# Editing a minibinder against a Chloroflexota cytidine deaminase

This site on a Chloroflexota cytidine deaminase mixes exposed hydrophobic side chains with arginines, lysines and glutamate. A binder has to cover the greasy parts without stranding the neighbouring charges away from water or a partner. All structures and outcomes here are computed, and none comes from a binding experiment.

Target: MEITQEEKAELIQRALEARKYVYAPYSNYAVGAALLTESGDIFHGVNVENASYPLSMCAERNAVFKSISRGHKKFKAIVVATENGGSPCGACRQVLSEFGLHTLVITVNGEGQPTLETTVGDLLPDAFRPQDLPTV

Starting binder: SRRERFVRELARRLAELAGEYGYNEEHNLEMFRLMWRYEPEMMRALFEAYEQGRMSMEDIAQFFFDLFMQ

This is the structural model for those sequences.
């Protein structure tokens, strides 16, 4: 999917701003995400750590589940901001894949410089082969 | 099932806390059903805490409200 330069710049700004509200006292690693829906809405996410590990949630999944609770399941792009511009984890890629393989994934460092621009499908080519999926 | 009743009540309660922000019951229910698939450890921990009386439905709904209103 294509997004405008204005949409990209806004997503980057929103992901960087979201990092300021991260609750990560155990790792001290701040991740912010900004998810753009096909309707043009933006939902930010932040990683939230919990002393009870199962209650921790990553920034990408935070944004996705928030978006679903708001009635949005069709996505154009997600920007993920970390200090070094790292890629989303495998679990985050799997959740994103539920809603389409064409969603753009853009990672930026702490200064907002893009470090990766790709799609969900490109990040998970082996995980989405039909023969690897469980049957219903 | 007990899990289904749990997610239906949680979806309703979250809508009561956050409906003015567009978090309606039907969308919340869809989201929590997906969370059983993709966040099973979180959902099991919350469900067990609820069944054992360690967290109320209000506590759990507030946990998600805080998580989504960051």
């Amino acid at each position: 999917m294509e997004i405008t330069q204005e949409e990209k710049a806004e997503l980057i700004q929103r992901a960087l701003e979201a990092r300021k509200y991260v609750y990560a006292p155990y790792s001290n690693y701040a991740v912010g995400a900004a998810l753009l829906t096909e309707s043009g809405d933006i939902f930010h996410g932040v990683n939230v750590e919990n002393a009870s590990y199962p209650l921790s949630m990553c920034a990408e999944r935070n944004a996705v589940f928030k978006s679903i609770s708001r009635g949005h399941k069709k996505f154009k792009a997600i920007v993920v901001a970390t200090e070094n511009g790292g890629s989303p984890c495998g679990a985050c890629r799997q959740v994103l894949s539920e809603f389409g393989l064409h969603t753009l994934v853009i990672t930026v460092n702490g200064e907002g410089q893009p470090t990766l621009e790709t799609t969900v499908g490109d990040l998970l080519p082996d995980a989405f082969r039909p023969q690897d999926l469980p049957t219903v | 099932s007990r899990r289904e009743r749990f997610v239906r009540e949680l979806a309703r309660r979250l809508a009561e806390l956050a409906g003015e922000y567009g978090y309606n019951e039907e969308h919340n229910l869809e989201m929590f059903r997906l969370m059983w698939r993709y966040e099973p450890e979180m959902m099991r921990a919350l469900f067990e805490a609820y069944e054992q009386g360690r967290m109320s439905m209000e506590d759990i709904a507030q946990f998600f409200f805080d998580l989504f209103m960051q």

Each candidate is built on the current lead and compared with it. Edited residues are always the binder's.

## Met42→Arg + Ala45→Asn + Phe63→Trp + Leu67→Glu

All four original residues lie near target Leu55 or Met57. Met42 covers both, Phe63 meets Leu55, and Ala45 grazes Pro54 and Leu55. Leu67 contacts Val48 and Met57, with a backbone hydrogen bond to Asn62.

The result is a large predicted loss, with no reliable binding mode. Putting two charges against a hydrophobic patch is a likely cause.

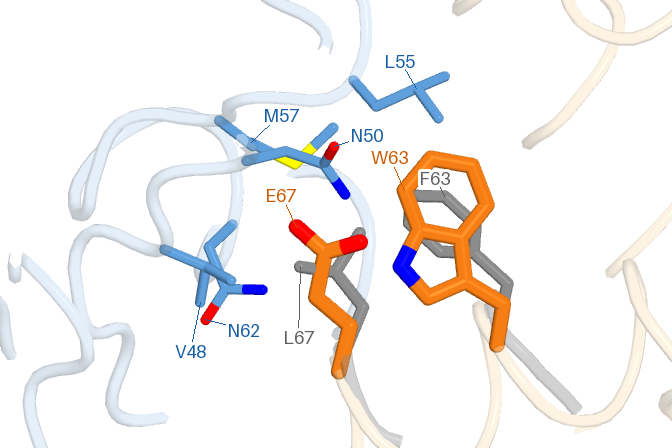
Leu67→Glu and Phe63→Trp overlaid on the lead's pose near target Leu55 and Met57, with old side chains gray, new ones orange and target residues blue. In every panel, a dashed line is a polar contact in that particular model; the discussion ignores those that don't recur across predictions.

## His27→Gln + Met31→Tyr + Tyr38→Asn + Phe68→Glu

His27 lies along target Ser69, Arg70 and Gly71, and Met31 against Phe65, Ile68 and Ser69. Tyr38 covers Val95 and hydrogen-bonds to Glu98, while Phe68 meets Phe65 and Lys66.

Predicted affinity falls sharply, and the placement becomes uncertain. Swapping two rings for smaller polar groups probably sacrifices buried surface.

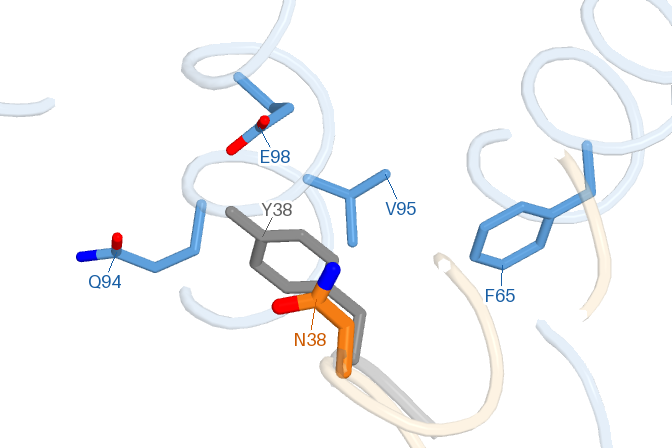
Tyr38→Asn overlaid on the lead's pose near target Val95 and Glu98.

## Met31→Glu + Phe63→Tyr

Met31 sits against target Phe65 and Ile68, and Phe63 against Leu55.

This pair is predicted to be strongly deleterious and yields no credible complex. Both edits bring polarity to nonpolar contacts, with the carboxylate presumably costlier to bury.

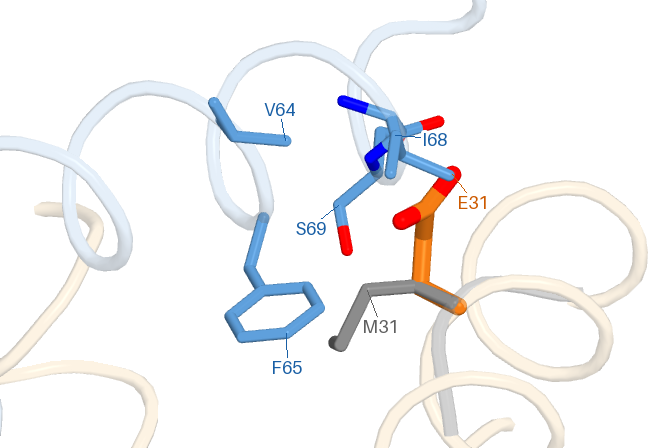
Met31→Glu overlaid on the lead's pose near target Phe65 and Ile68.

## Tyr23→Phe + Leu34→Val + Met35→His + Arg37→Lys

Loop residue Tyr23 rests on target Ser69 and Arg70. In helix 2, Leu34 touches Ile68 and Phe99, Met35 touches Phe65, and Arg37 forms a salt bridge with Glu98.

The candidate is predicted to bind far worse, without a dependable pose. Valine's shorter reach and histidine's polarity may both weaken the packing.

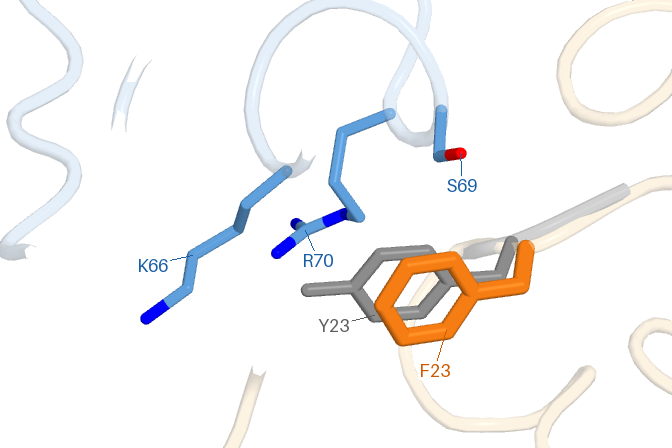
Tyr23→Phe overlaid on the lead's pose near target Ser69 and Arg70.

## His27→Gly + Glu30→Trp

His27 contacts target Ser69 through Gly71, and Glu30 pairs with Lys73.

The change is predicted to be neutral, so the lead stays. Gly27 only brushes the target, while Trp30 gives up the salt bridge but lies against Ile68 and Lys73. Binder Leu34 shifts from Ile68 to Phe65. The added packing may offset what is lost.

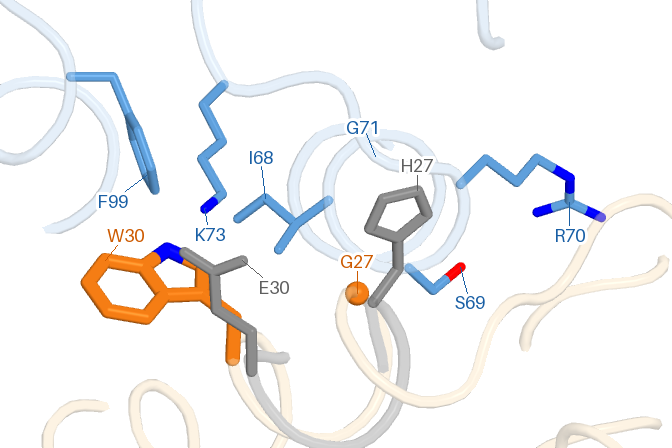
His27→Gly and Glu30→Trp near target Ile68, Ser69 and Lys73.

## Ala15→Gly + Leu34→Tyr

Ala15, in helix 1, has no steady target contact. Leu34 touches target Ile68 and Phe99.

Predicted affinity rises, and this becomes the current lead. Tyr34 keeps both partners and adds Lys73 and Glu98. Tyrosine suits a border between hydrophobic and charged surface, and since Gly15 stays off the interface, the ring is the likelier contributor.

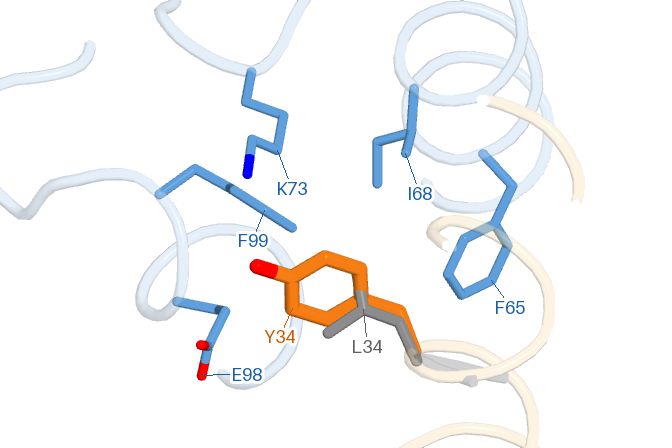
Leu34→Tyr among target Ile68, Lys73, Glu98 and Phe99.

## Glu39→Arg + Leu46→Arg

Loop residue Glu39 forms a salt bridge with target Arg61 and touches Met57 and Phe65. Leu46 contacts Leu55.

A large predicted loss follows, with no convincing docked position. Arg39 would face a like charge, and Arg46 would bring charge to a greasy spot.

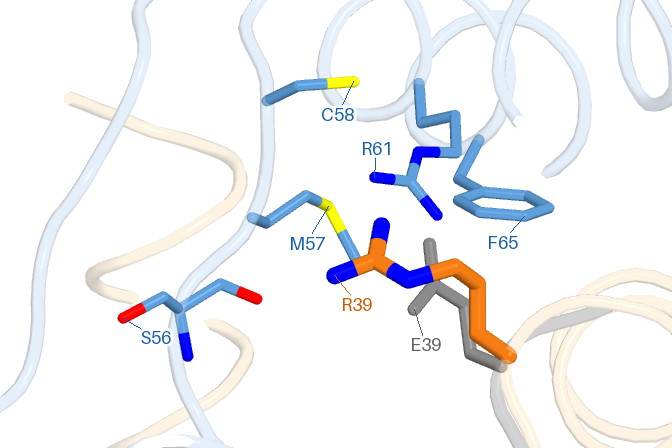
Glu39→Arg overlaid on the lead's pose near target Met57, Arg61 and Phe65.

## Met42→Phe + Gln70→Val

Met42 spans target Leu55 and Met57. The terminal Gln70 touches Val46 and Val48, and its backbone hydrogen-bonds to His44.

Predicted binding is far weaker, and the pose is unresolved. Both replacements are hydrophobic, so shape may be the problem: a rigid ring might not fit where methionine bends.

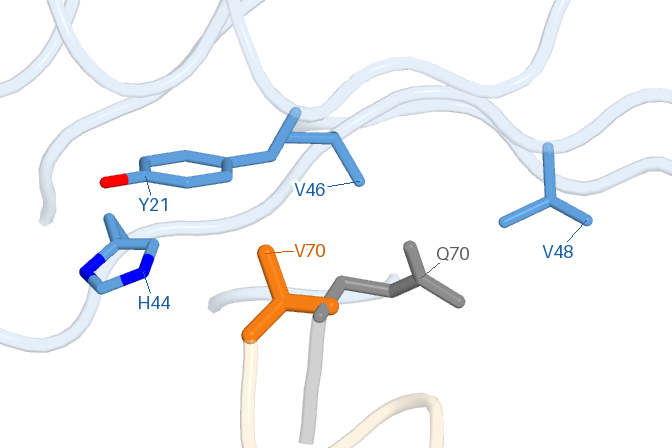
Gln70→Val near target His44, Val46 and Val48.

## Glu30→Asp + Met31→Gln

Glu30 pairs with target Lys73, while Met31 covers Phe65, Ile68 and Ser69.

These modest-looking edits are predicted to be highly deleterious, leaving no trustworthy pose. Aspartate may fall short of the lysine, and glutamine puts an amide against hydrophobic surface.

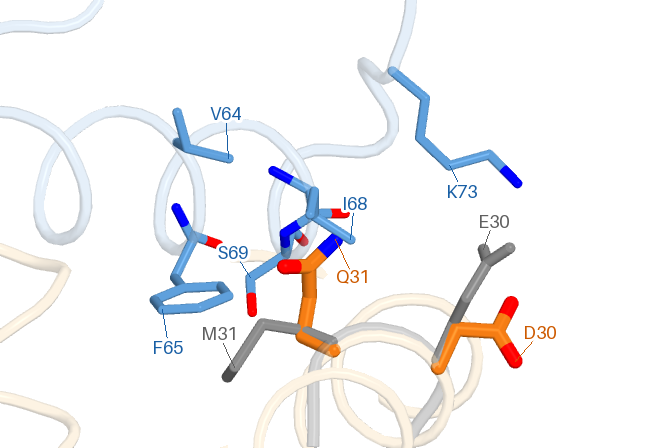
Met31→Gln and Glu30→Asp overlaid on the lead's pose near target Phe65, Ile68 and Lys73.

## Asn28→Ser + Glu41→Met

Asn28 hydrogen-bonds to target Ser69, and Glu41 skims Tyr53 and Pro54.

The candidate is predicted to bind worse. Met41 settles on Pro54, but Ser28 hardly reaches Ser69, and binder Tyr23 loses a contact with Lys66. Thinner coverage around Ser69 may outweigh the new packing.

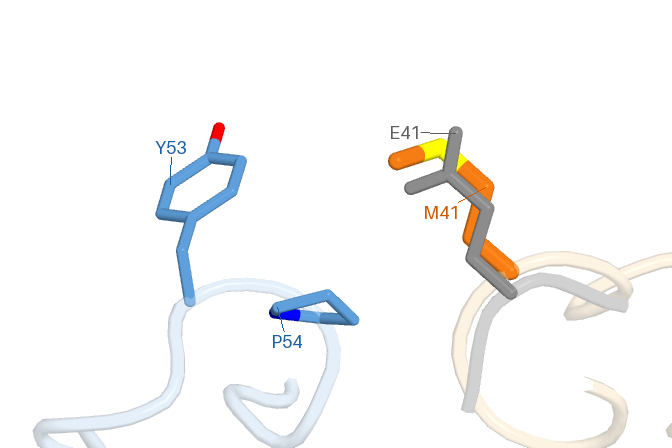
Glu41→Met beside target Tyr53 and Pro54.

## Asn28→Arg + Met31→Leu + Leu67→His + Phe68→Arg

Asn28 and Met31 both meet target Ser69, with Met31 also on Phe65 and Ile68. In helix 4, Leu67 covers Val48 and Met57, and Phe68 covers Phe65 and Lys66.

Predicted affinity drops steeply, and no clear binding mode emerges. Two new arginines near target Lys66 and Arg70 could be repelled, and histidine is a polar substitute for leucine.

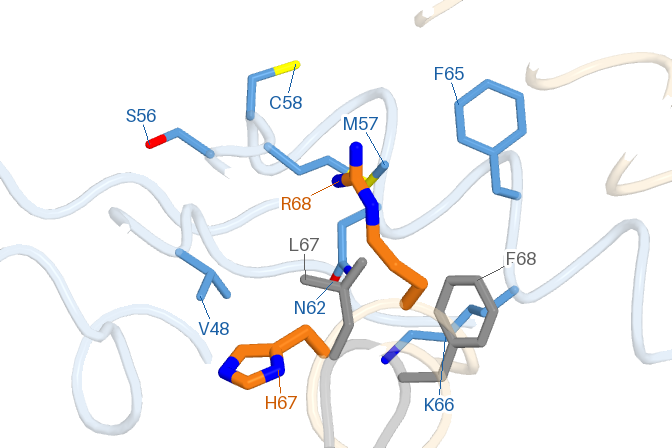
Phe68→Arg and Leu67→His overlaid on the lead's pose near target Met57, Phe65 and Lys66.

## Tyr38→Leu + Ala45→Glu + Leu67→Gln + Phe68→Asp

Tyr38 lies on target Gln94 and Val95 and hydrogen-bonds to Glu98. Ala45 grazes Pro54 and Leu55, while Leu67 and Phe68 cover Val48, Met57, Phe65 and Lys66.

This gives a large predicted loss and no reliable pose. Leucine cannot make the hydrogen bond, and the other three edits probably bring too much polarity to nonpolar surface.

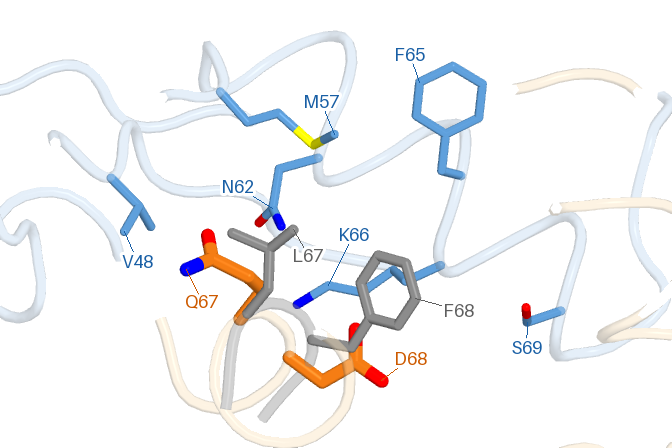
Phe68→Asp and Leu67→Gln overlaid on the lead's pose near target Val48, Met57 and Phe65.

## His27→Asn + Ala45→Tyr

His27 runs along target Ser69 through Gly71. Ala45, in helix 3, only just reaches Pro54 and Leu55.

The pair is predicted to be beneficial and becomes the current lead. Asn27 retains only Ser69, but Tyr45 lies against Ser52, Pro54 and Leu55 and hydrogen-bonds to Ser52. Filling that underused space plausibly explains the gain, though neither edit is tested alone.

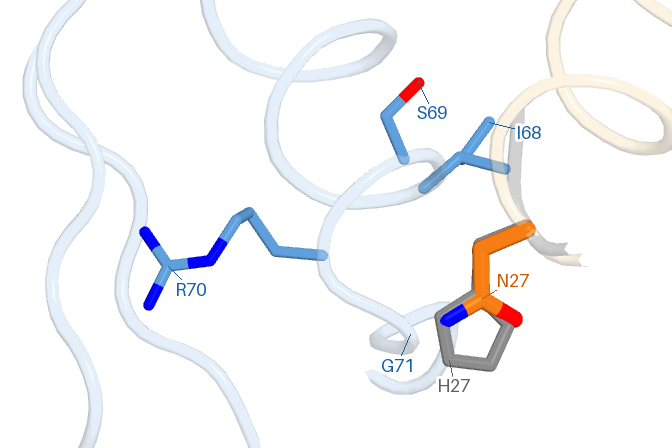
His27→Asn beside target Ser69, Arg70 and Gly71.

## Tyr38→Val + Met42→Leu + Leu67→Phe + Phe68→Tyr

Tyr38 engages target Val95 and Glu98, and Met42 covers Leu55 and Met57. Leu67 sits on Val48 and Met57, and Phe68 on Phe65 and Lys66.

The candidate is predicted to bind much worse, and its placement is uncertain. The set stays largely hydrophobic, which suggests that shape, or the Glu98 hydrogen bond, matters too.

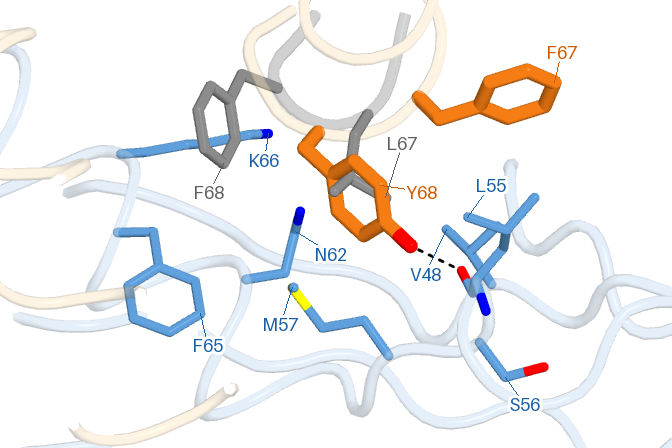
Phe68→Tyr and Leu67→Phe near target Val48, Met57 and Phe65.

## Val7→Ala + Asn28→Leu + Met35→Leu + Glu58→Asp

Val7 and Glu58 make no steady target contact. Asn28 hydrogen-bonds to target Ser69, and Met35 touches Phe65.

A large predicted gain makes this the current lead. Leu28 packs against Ser69, Leu35 keeps Phe65, and binder Phe68 now reaches Met57. Meanwhile, binder Tyr23 loses Lys66, Asn27 loses Ser69, and Phe68 loses its backbone hydrogen bond to Lys66. The leucines may stabilize helix 2 and be cheaper to bury, but the contacts do not explain so large a gain.

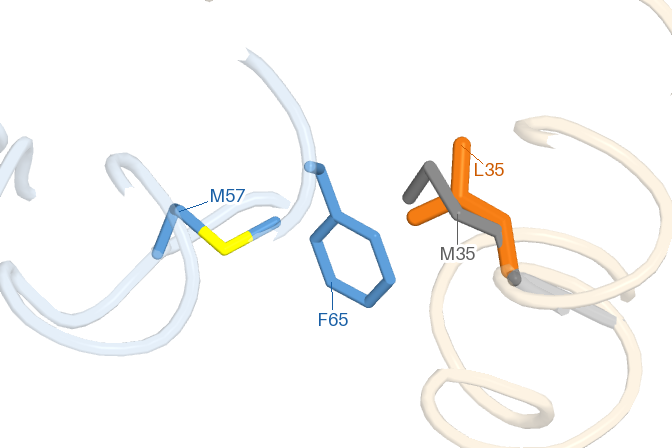
Met35→Leu near target Met57 and Phe65.

## Met31→Leu + Phe63→Val

Met31 covers target Phe65, Ile68 and Ser69, and Phe63 contacts Leu55.

Predicted affinity falls a long way. Leu31 keeps Phe65 and Ile68 but misses Ser69, and Val63 has no steady target contact. Binder Leu67 loses Met57, although Met42 picks up Pro54. Both replacements seem to lack the necessary reach.

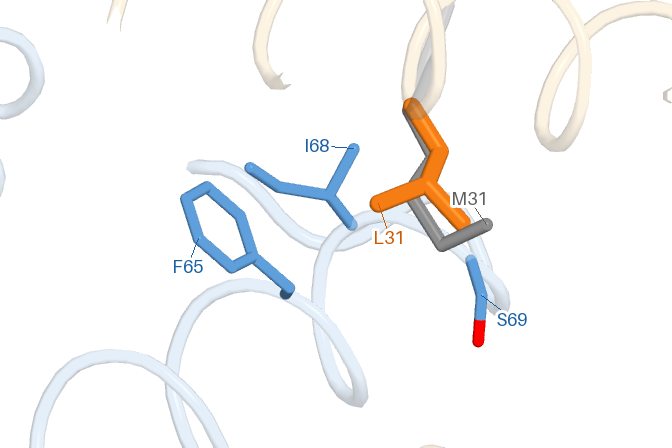
Met31→Leu against target Phe65, Ile68 and Ser69.

## What this target wants from a binder

The best design carries Val7→Ala + Ala15→Gly + His27→Asn + Asn28→Leu + Leu34→Tyr + Met35→Leu + Ala45→Tyr + Glu58→Asp. It is predicted to bind far better than the start, with a confidently modelled interface.

Final binder: SRRERFARELARRLGELAGEYGYNEENLLEMFRYLWRYEPEMMRYLFEAYEQGRMSMDDIAQFFFDLFMQ

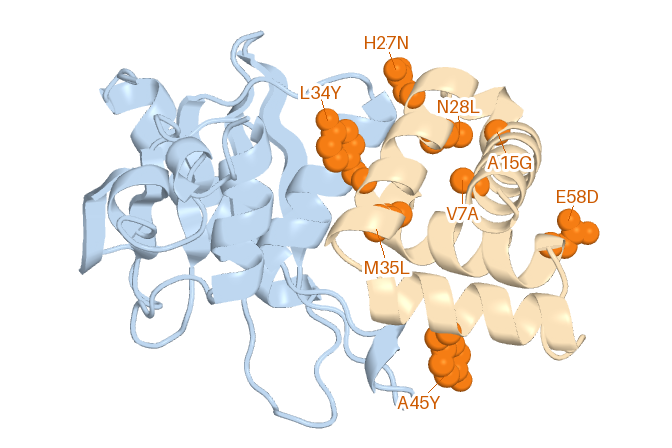
The final complex, with the target pale blue, the binder pale orange and side chains that differ from the start as orange spheres.

The predictions favor a close-fitting hydrophobic centre. Binder Met31, Leu35 and Phe68 surround target Phe65, while Met42, Leu46, Phe63 and Leu67 cover the Leu55 and Met57 patch. Leu28 adds nonpolar contact at target Ser69. Every candidate replacing Met31, Tyr38, Met42, Phe63, Leu67 or Phe68 is predicted to bind far worse, though edits always come in groups, so individual contributions remain uncertain.

At the borders, the predictions favor tyrosines at binder positions 34, 38 and 45, where a ring can pack beside polar groups. The best design also keeps binder Glu39 paired with target Arg61, Arg37 with Glu98, and Glu30 with Lys73, although position 30 and its neighbour 27 appear more tolerant. The changes to avoid are charges or amides on the hydrophobic patches, positive charge facing target Arg61 or Lys66, and central side chains too short to reach their partners.